Nanobody design against a PPC domain-containing protein from Thermotogae

Sequence of the target, a PPC domain-containing protein: MIYREDERILFIRMDDGENFVENLEKVLREAGVTSGVIISGVGMLRDLEIGWFNVEKMVYEKEQISVPHELVSISGNISLLEGNPFPHMHVSHAGPSRALSGGHLFSGIVCNTVELFILKAPLLELKRVASKGFKALE

Sequence of the starting nanobody: QVQLVESGGALVQPGGSLRLSCAASGFTISKKAMRWYRQAPGKEREWVAGMSAVGGVTSYEDSVKGRFTISRDDARNTVYLQMNSLKPEDTAVYYCNVLVGRHYWGQGTQVTVSS

Structure prediction before any mutation:
Amino acid sequence: MIYREDERILFIRMDDGENFVENLEKVLREAGVTSGVIISGVGMLRDLEIGWFNVEKMVYEKEQISVPHELVSISGNISLLEGNPFPHMHVSHAGPSRALSGGHLFSGIVCNTVELFILKAPLLELKRVASKGFKALE
Amino acid sequence: QVQLVESGGALVQPGGSLRLSCAASGFTISKKAMRWYRQAPGKEREWVAGMSAVGGVTSYEDSVKGRFTISRDDARNTVYLQMNSLKPEDTAVYYCNVLVGRHYWGQGTQVTVSS
């Protein structure tokens, strides 16, 4: 894994076999990024854990996908959760069939590479608070 | 004209304490992320602690968490690293860092933990 930054942009390249969410959280701490937005992310992930929030039950329903998928898109934001930088992310991904799927990203392992760009927005001072089975932005 | 000057490095026994200072000039440390790094002999420079640009959010490398504390004095334009319960593996040259258009580094201050 490597990362580079200027005053506005954080770039991260992750390598094969690295834990995507753990490495992202590590870089956010080191770079001091407490509020921001994920601009783009491309690459491949395997061992995906994807969720859909069931509004009737007020819980996430999770699916495990071990086969490598193309990371077609990623949307998300960075905020503080209990004093730590926290990435909230949704992804779209496609496997060998090219069928598109997606959801809330909980975990994944980098396959081949992932290249991620983040806009830093420190003046927004975004925070997460507990609400009805999920963490809402404030 | 951006300049960082570290001081406070010394020889200390295991379990001892030191306070490092990073005096900044050519910019105002308020609203800038301020960071401490260290480099041990034969190793790459590693991140140790940071303070966010806004909100004063602190973060620490796992091996120093609970022992080291980063702080700032905006009136003196100075960043500190309080190092407690020092261990031989904390022996390194310590650098402070800021990003103002590009990365700036101080000259470093030597910390040696040895009996």

The site includes an acidic stretch of the target, Glu5, Asp6 and Glu7. In the starting design, binder Lys32 and Arg35 (CDR1) form salt bridges to it, while Leu99, Gly101 and His103 (CDR3) lie against it. Binder Arg35, Trp47 and Ser59 meet a target helix at Arg29, Glu30 and Ala31. From CDR2, Val57 rests on target Thr34 and Leu80, and Val54 on target Pro122 and Glu125.

Nothing here has been assayed: all structures and effects on binding are computed predictions. Residues are numbered sequentially along each chain, with no antibody numbering scheme. Each variant is built on and compared with the current lead, initially the starting design.

Variant 1. K32R/G101R is predicted to destabilize the complex. Binder Arg32 keeps the salt bridge that lysine makes with target Glu7, but Arg101 loses the glycine's backbone hydrogen bond to Glu7 and only grazes that residue. The lost bond may be the cost, although the two mutations are not separated.

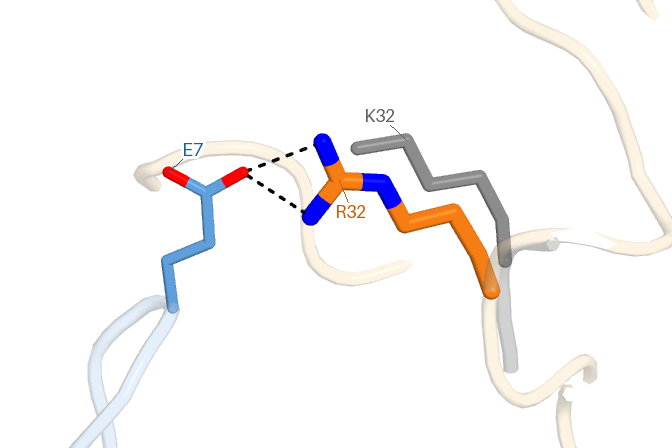
Close-up of K32R beside target Glu7, with the old side chain in gray, the new one in orange and the target in blue. Each close-up shows one of several predicted models, with close polar atoms joined by dashes; the text follows the consensus of the predictions, so the two can differ.

Variant 2. With K32R/S52T in place, the binder is expected to underperform the current lead. The salt bridge to target Glu7 again persists. In CDR2, Ser52 only brushes target Gly32 and Thr34, whereas threonine packs against Gly32. These contacts do not explain the decline.

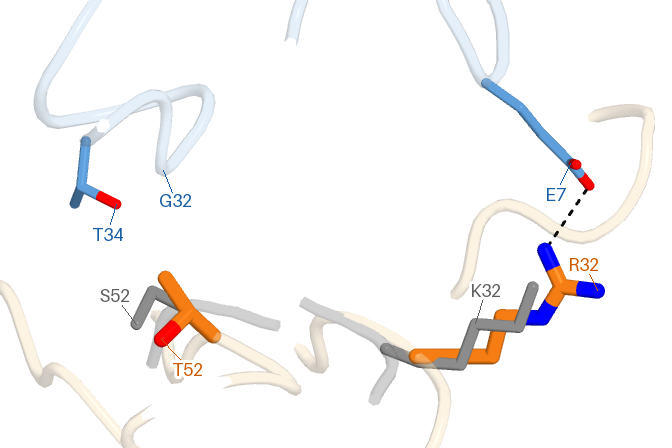
S52T and K32R with target Glu7, Gly32 and Thr34.

Variant 3. The predicted effect of R35K/V100P on binding is strongly negative. In the current lead, Arg35 forms a salt bridge with target Glu5 and a hydrogen bond to the backbone of target Ala31, while binder Val100 hardly reaches Glu7. The variant cannot be placed reliably on the target, so its contacts are unknown. Lysine may fail to bridge both partners, or proline may distort CDR3.

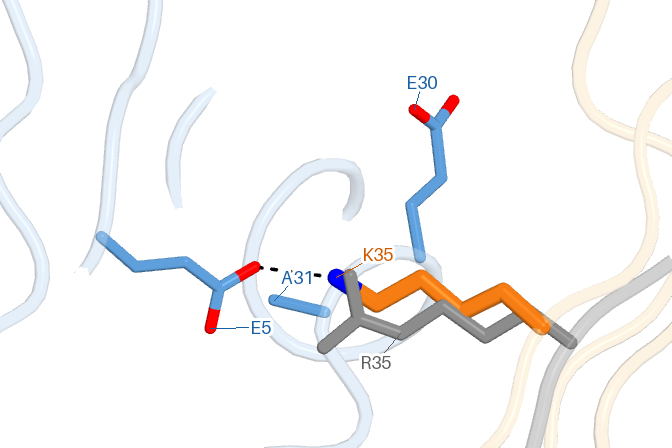
R35K with target Glu5, Glu30 and Ala31.

Variant 4. When K32R/S59F is modeled, the complex is stabilized, and this variant becomes the current lead. Binder Arg32 still pairs with target Glu7. Position 59 in CDR2 trades a hydrogen bond to the backbone of target Arg29 for packing against Arg29, Gly32, Thr34 and Pro85. Covering that surface with a nonpolar ring plausibly helps, though this pair alone cannot assign the credit.

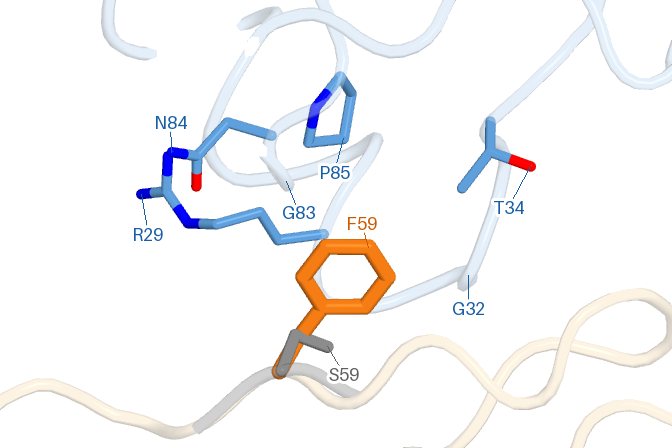
S59F with target Arg29, Gly32, Thr34 and Pro85.

Variant 5. For V54S, predicted binding deteriorates relative to the current lead. Binder Val54 sits against target Pro122 and Glu125, while serine keeps only a marginal contact with Glu125. The smaller, polar side chain probably gives up useful nonpolar contact with the proline ring.

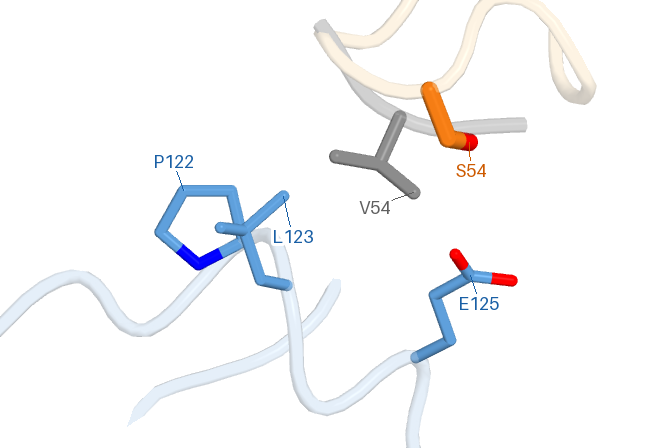
V54S with target Pro122, Leu123 and Glu125.

Variant 6. F59S gives a much worse predicted binder. Serine regains the backbone hydrogen bond to target Arg29 and still packs there, but loses Gly32, Thr34 and Pro85. Because binder Arg32 stays in place, this reversion isolates Phe59 and points to it as the source of the gain in variant 4.

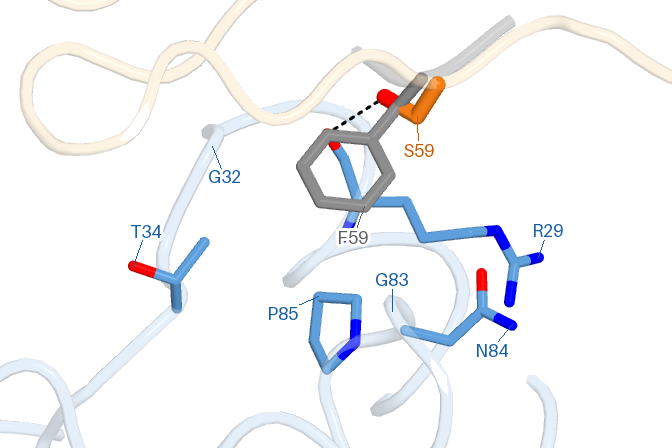
F59S with target Arg29, Gly32, Thr34 and Pro85.

Variant 7. The computed outcome of A33D is a more stable complex, and the mutation is carried forward. Binder Ala33 only skims target Ala31, and aspartate is similarly peripheral to Ala31 and Gly32, so direct contacts explain little. Nearby, binder Arg35 gains a hydrogen bond to the backbone of target Glu30 and comes close to the like charge of target Lys120. Aspartate may help indirectly, by positioning Arg35 or offsetting the local positive charge.

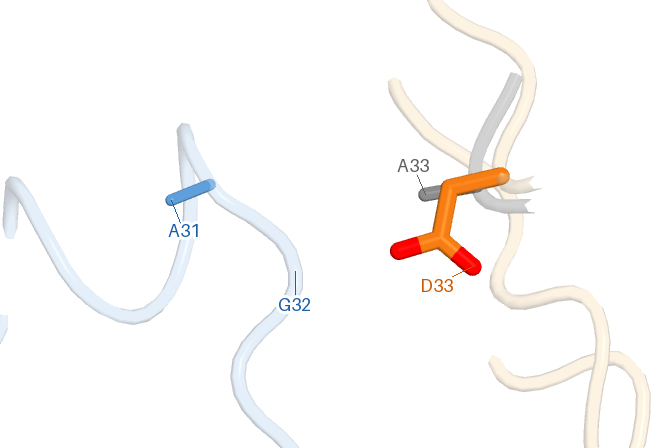
A33D with target Ala31 and Gly32.

Variant 8. With D33E/L99A, the binder is predicted to fall far behind the current lead. Glu33 packs against target Ala31 and Gly32 and forms a salt bridge with Lys120, but also approaches the negative Glu5. Where Leu99 spans target Glu5, Asp6 and Glu7, alanine reaches only Glu5, and binder Gly101 loses its hydrogen bond to Glu7. New contacts from binder Arg32, Trp47 and Val54 do not compensate. Either mutation, or both, could be responsible.

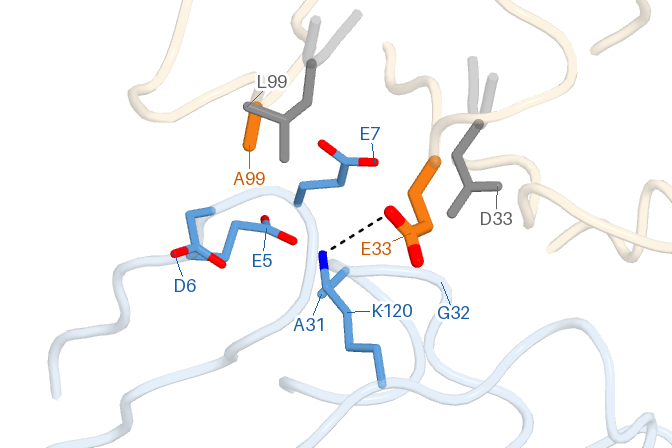
D33E and L99A with target Glu5, Asp6, Glu7, Ala31, Gly32 and Lys120.

Variant 9. The modeled effect of L99Y on binding is strongly negative. Tyrosine keeps the packing against target Asp6 and Glu7 but loses Glu5, and an added contact between binder Val54 and target Leu123 does not rescue it. The large, rigid ring seems to fit the acidic stretch less well than leucine.

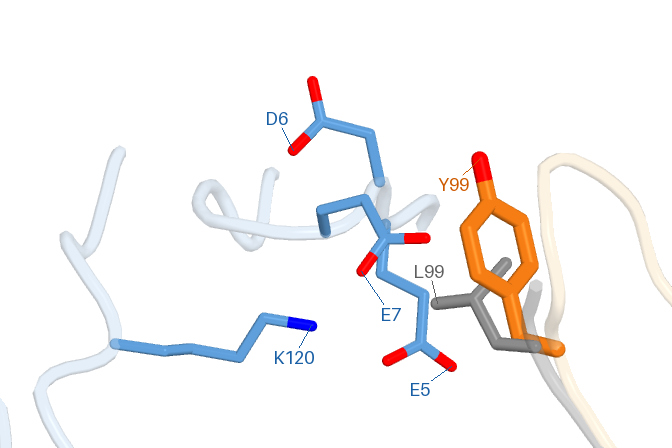
L99Y with target Glu5, Asp6, Glu7 and Lys120.

Variant 10. When V54L is modeled, the complex is destabilized. Leucine keeps target Glu125 but shifts from Pro122 to Leu123, and binder Val57 loses its contact with target Thr34. Serine and leucine both give up Pro122, which suggests that valine's size matters here as well as its nonpolar character.

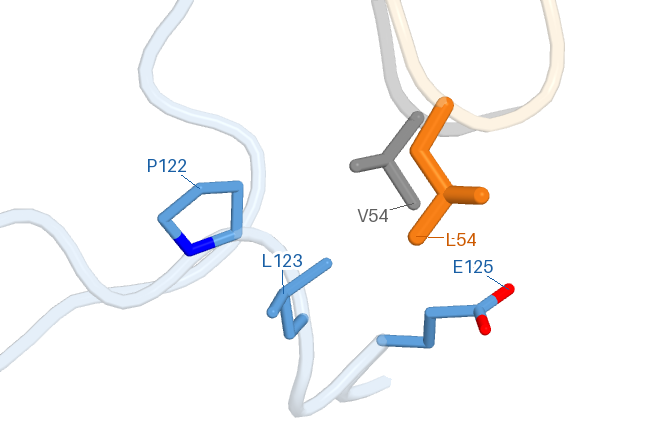
V54L with target Pro122, Leu123 and Glu125.

Variant 11. For L99I, computed binding deteriorates sharply relative to the current lead. Isoleucine retains target Glu5 and Asp6 but no longer packs against Glu7, and binder Arg35 loses its hydrogen bond to target Glu30. The two side chains are isomers, so the likely cause is shape: isoleucine branches closer to the backbone.

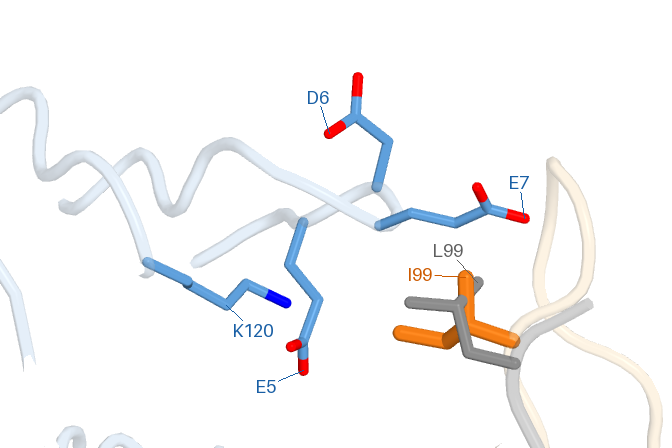
L99I with target Glu5, Asp6, Glu7 and Lys120.

Variant 12. L99R gives a worse predicted binder. Arginine covers all three acidic target residues and adds a hydrogen bond to the Asp6 backbone and a salt bridge with Glu7. However, it sits near the positive target Lys120, binder Gly101 loses its bond to Glu7, and binder His103 comes off Glu5. Repulsion and the disturbance to CDR3 appear to outweigh the new charge pairing.

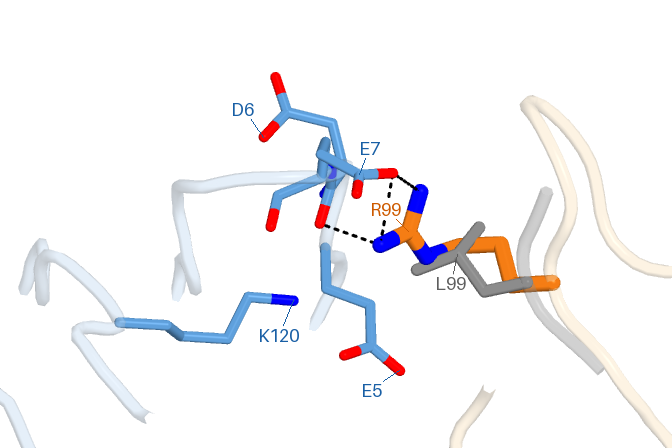
L99R with target Glu5, Asp6, Glu7 and Lys120.

Variant 13. F59S, now made with binder Asp33 present, is predicted to destabilize the complex greatly. In the current lead, Phe59 lies against target Arg29, Gly32, Thr34, Leu80 and Pro85. Serine offers only a hydrogen bond to the Arg29 backbone, which again seems a poor substitute for nonpolar packing.

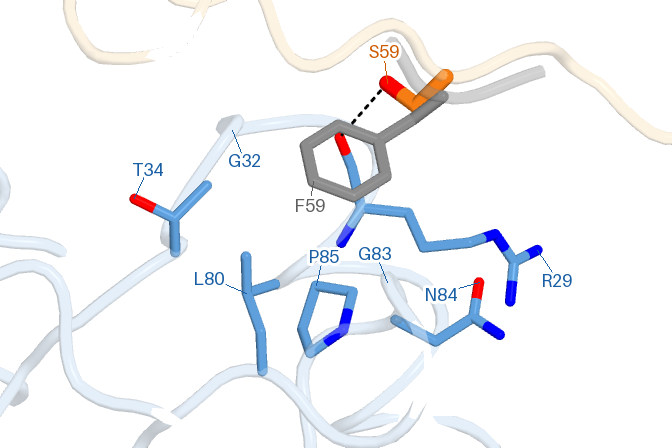
F59S with target Arg29, Gly32, Thr34, Leu80 and Pro85.

Variant 14. With F59L in place, the binder is expected to roughly match the current lead, which keeps Phe59. Leucine holds target Arg29 and Pro85 while giving up Gly32, Thr34 and Leu80. This suggests that a nonpolar side chain spanning Arg29 and Pro85 supplies most of the benefit.

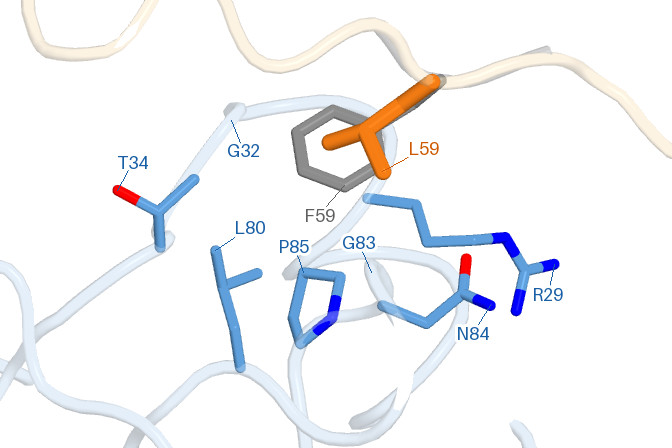
F59L with target Arg29, Gly32, Thr34, Leu80 and Pro85.

Variant 15. The predicted effect of F59W on binding is negative. Tryptophan keeps target Arg29, Gly32, Thr34 and Pro85 and adds a hydrogen bond to the Gly83 backbone. It loses Leu80, however, and binder Arg35 loses its bond to target Glu30. The bulkier ring may shift the binder enough to disturb contacts elsewhere.

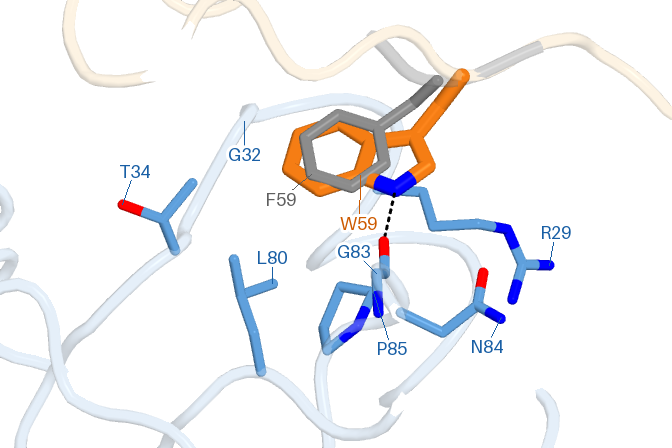
F59W with target Arg29, Gly32, Thr34, Leu80, Gly83 and Pro85.

Variant 16. When S52P is modeled, the complex is stabilized, and the mutation is kept. Binder Ser52 scarcely meets target Thr34, whereas proline packs against both Gly32 and Thr34. Binder Val57 meanwhile moves from target Thr34 to Gly83. The compact ring probably fits this target loop well and may also stiffen CDR2.

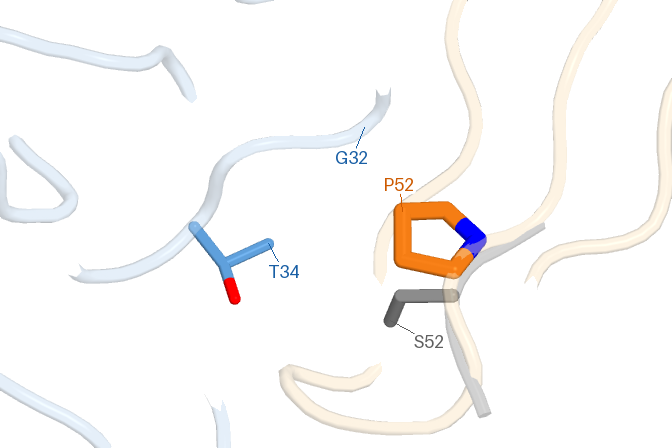
S52P with target Gly32 and Thr34.

The best design overall is variant 16, which carries K32R/A33D/S52P/S59F. It is predicted to bind far better than the starting nanobody, and its interface is modeled with confidence.

Final sequence: QVQLVESGGALVQPGGSLRLSCAASGFTISKRDMRWYRQAPGKEREWVAGMPAVGGVTFYEDSVKGRFTISRDDARNTVYLQMNSLKPEDTAVYYCNVLVGRHYWGQGTQVTVSS

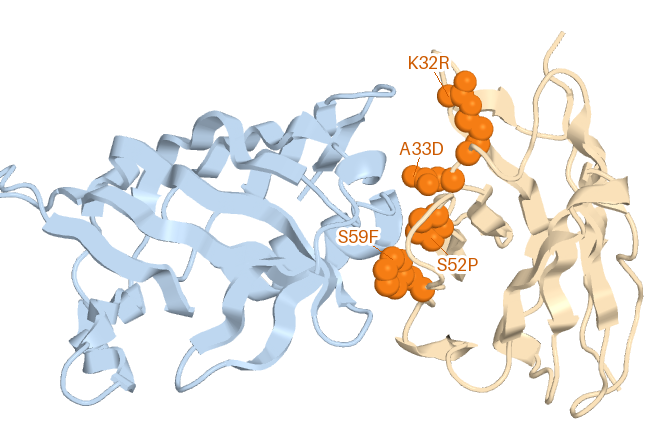
The whole final complex, with the target in pale blue, the binder in pale orange and the side chains that differ from the start as orange spheres.

At the target's acidic stretch, the predictions favor a close fit of shape alongside charge pairing. Binder position 99 does best as leucine, lying across target Glu5, Asp6 and Glu7 with binder Gly101 and His103 in support. Tyrosine, isoleucine and even the oppositely charged arginine fare worse there. Binder Arg35 links target Glu5 to the helix backbone at Glu30 and Ala31, with framework Trp47 against Glu30, and aspartate is preferred to alanine at binder position 33. Either lysine or arginine at binder position 32 pairs with target Glu7, and nothing shows that arginine is better.

In CDR2, the predictions favor nonpolar side chains of the appropriate size: proline at 52 against target Gly32 and Thr34, valine at 54 against Pro122, and phenylalanine or leucine at 59 against Arg29 and Pro85. They disfavor serine at 54 or 59, as well as the extra bulk of Leu54 or Trp59. R35K, V100P, G101R, S52T, D33E and L99A appear only in unfavorable pairs, so they warrant caution, though their individual effects are unknown. A new salt bridge or hydrogen bond is not enough to improve predicted binding when it comes at the expense of the hydrogen bonds made by binder Arg35 or Gly101.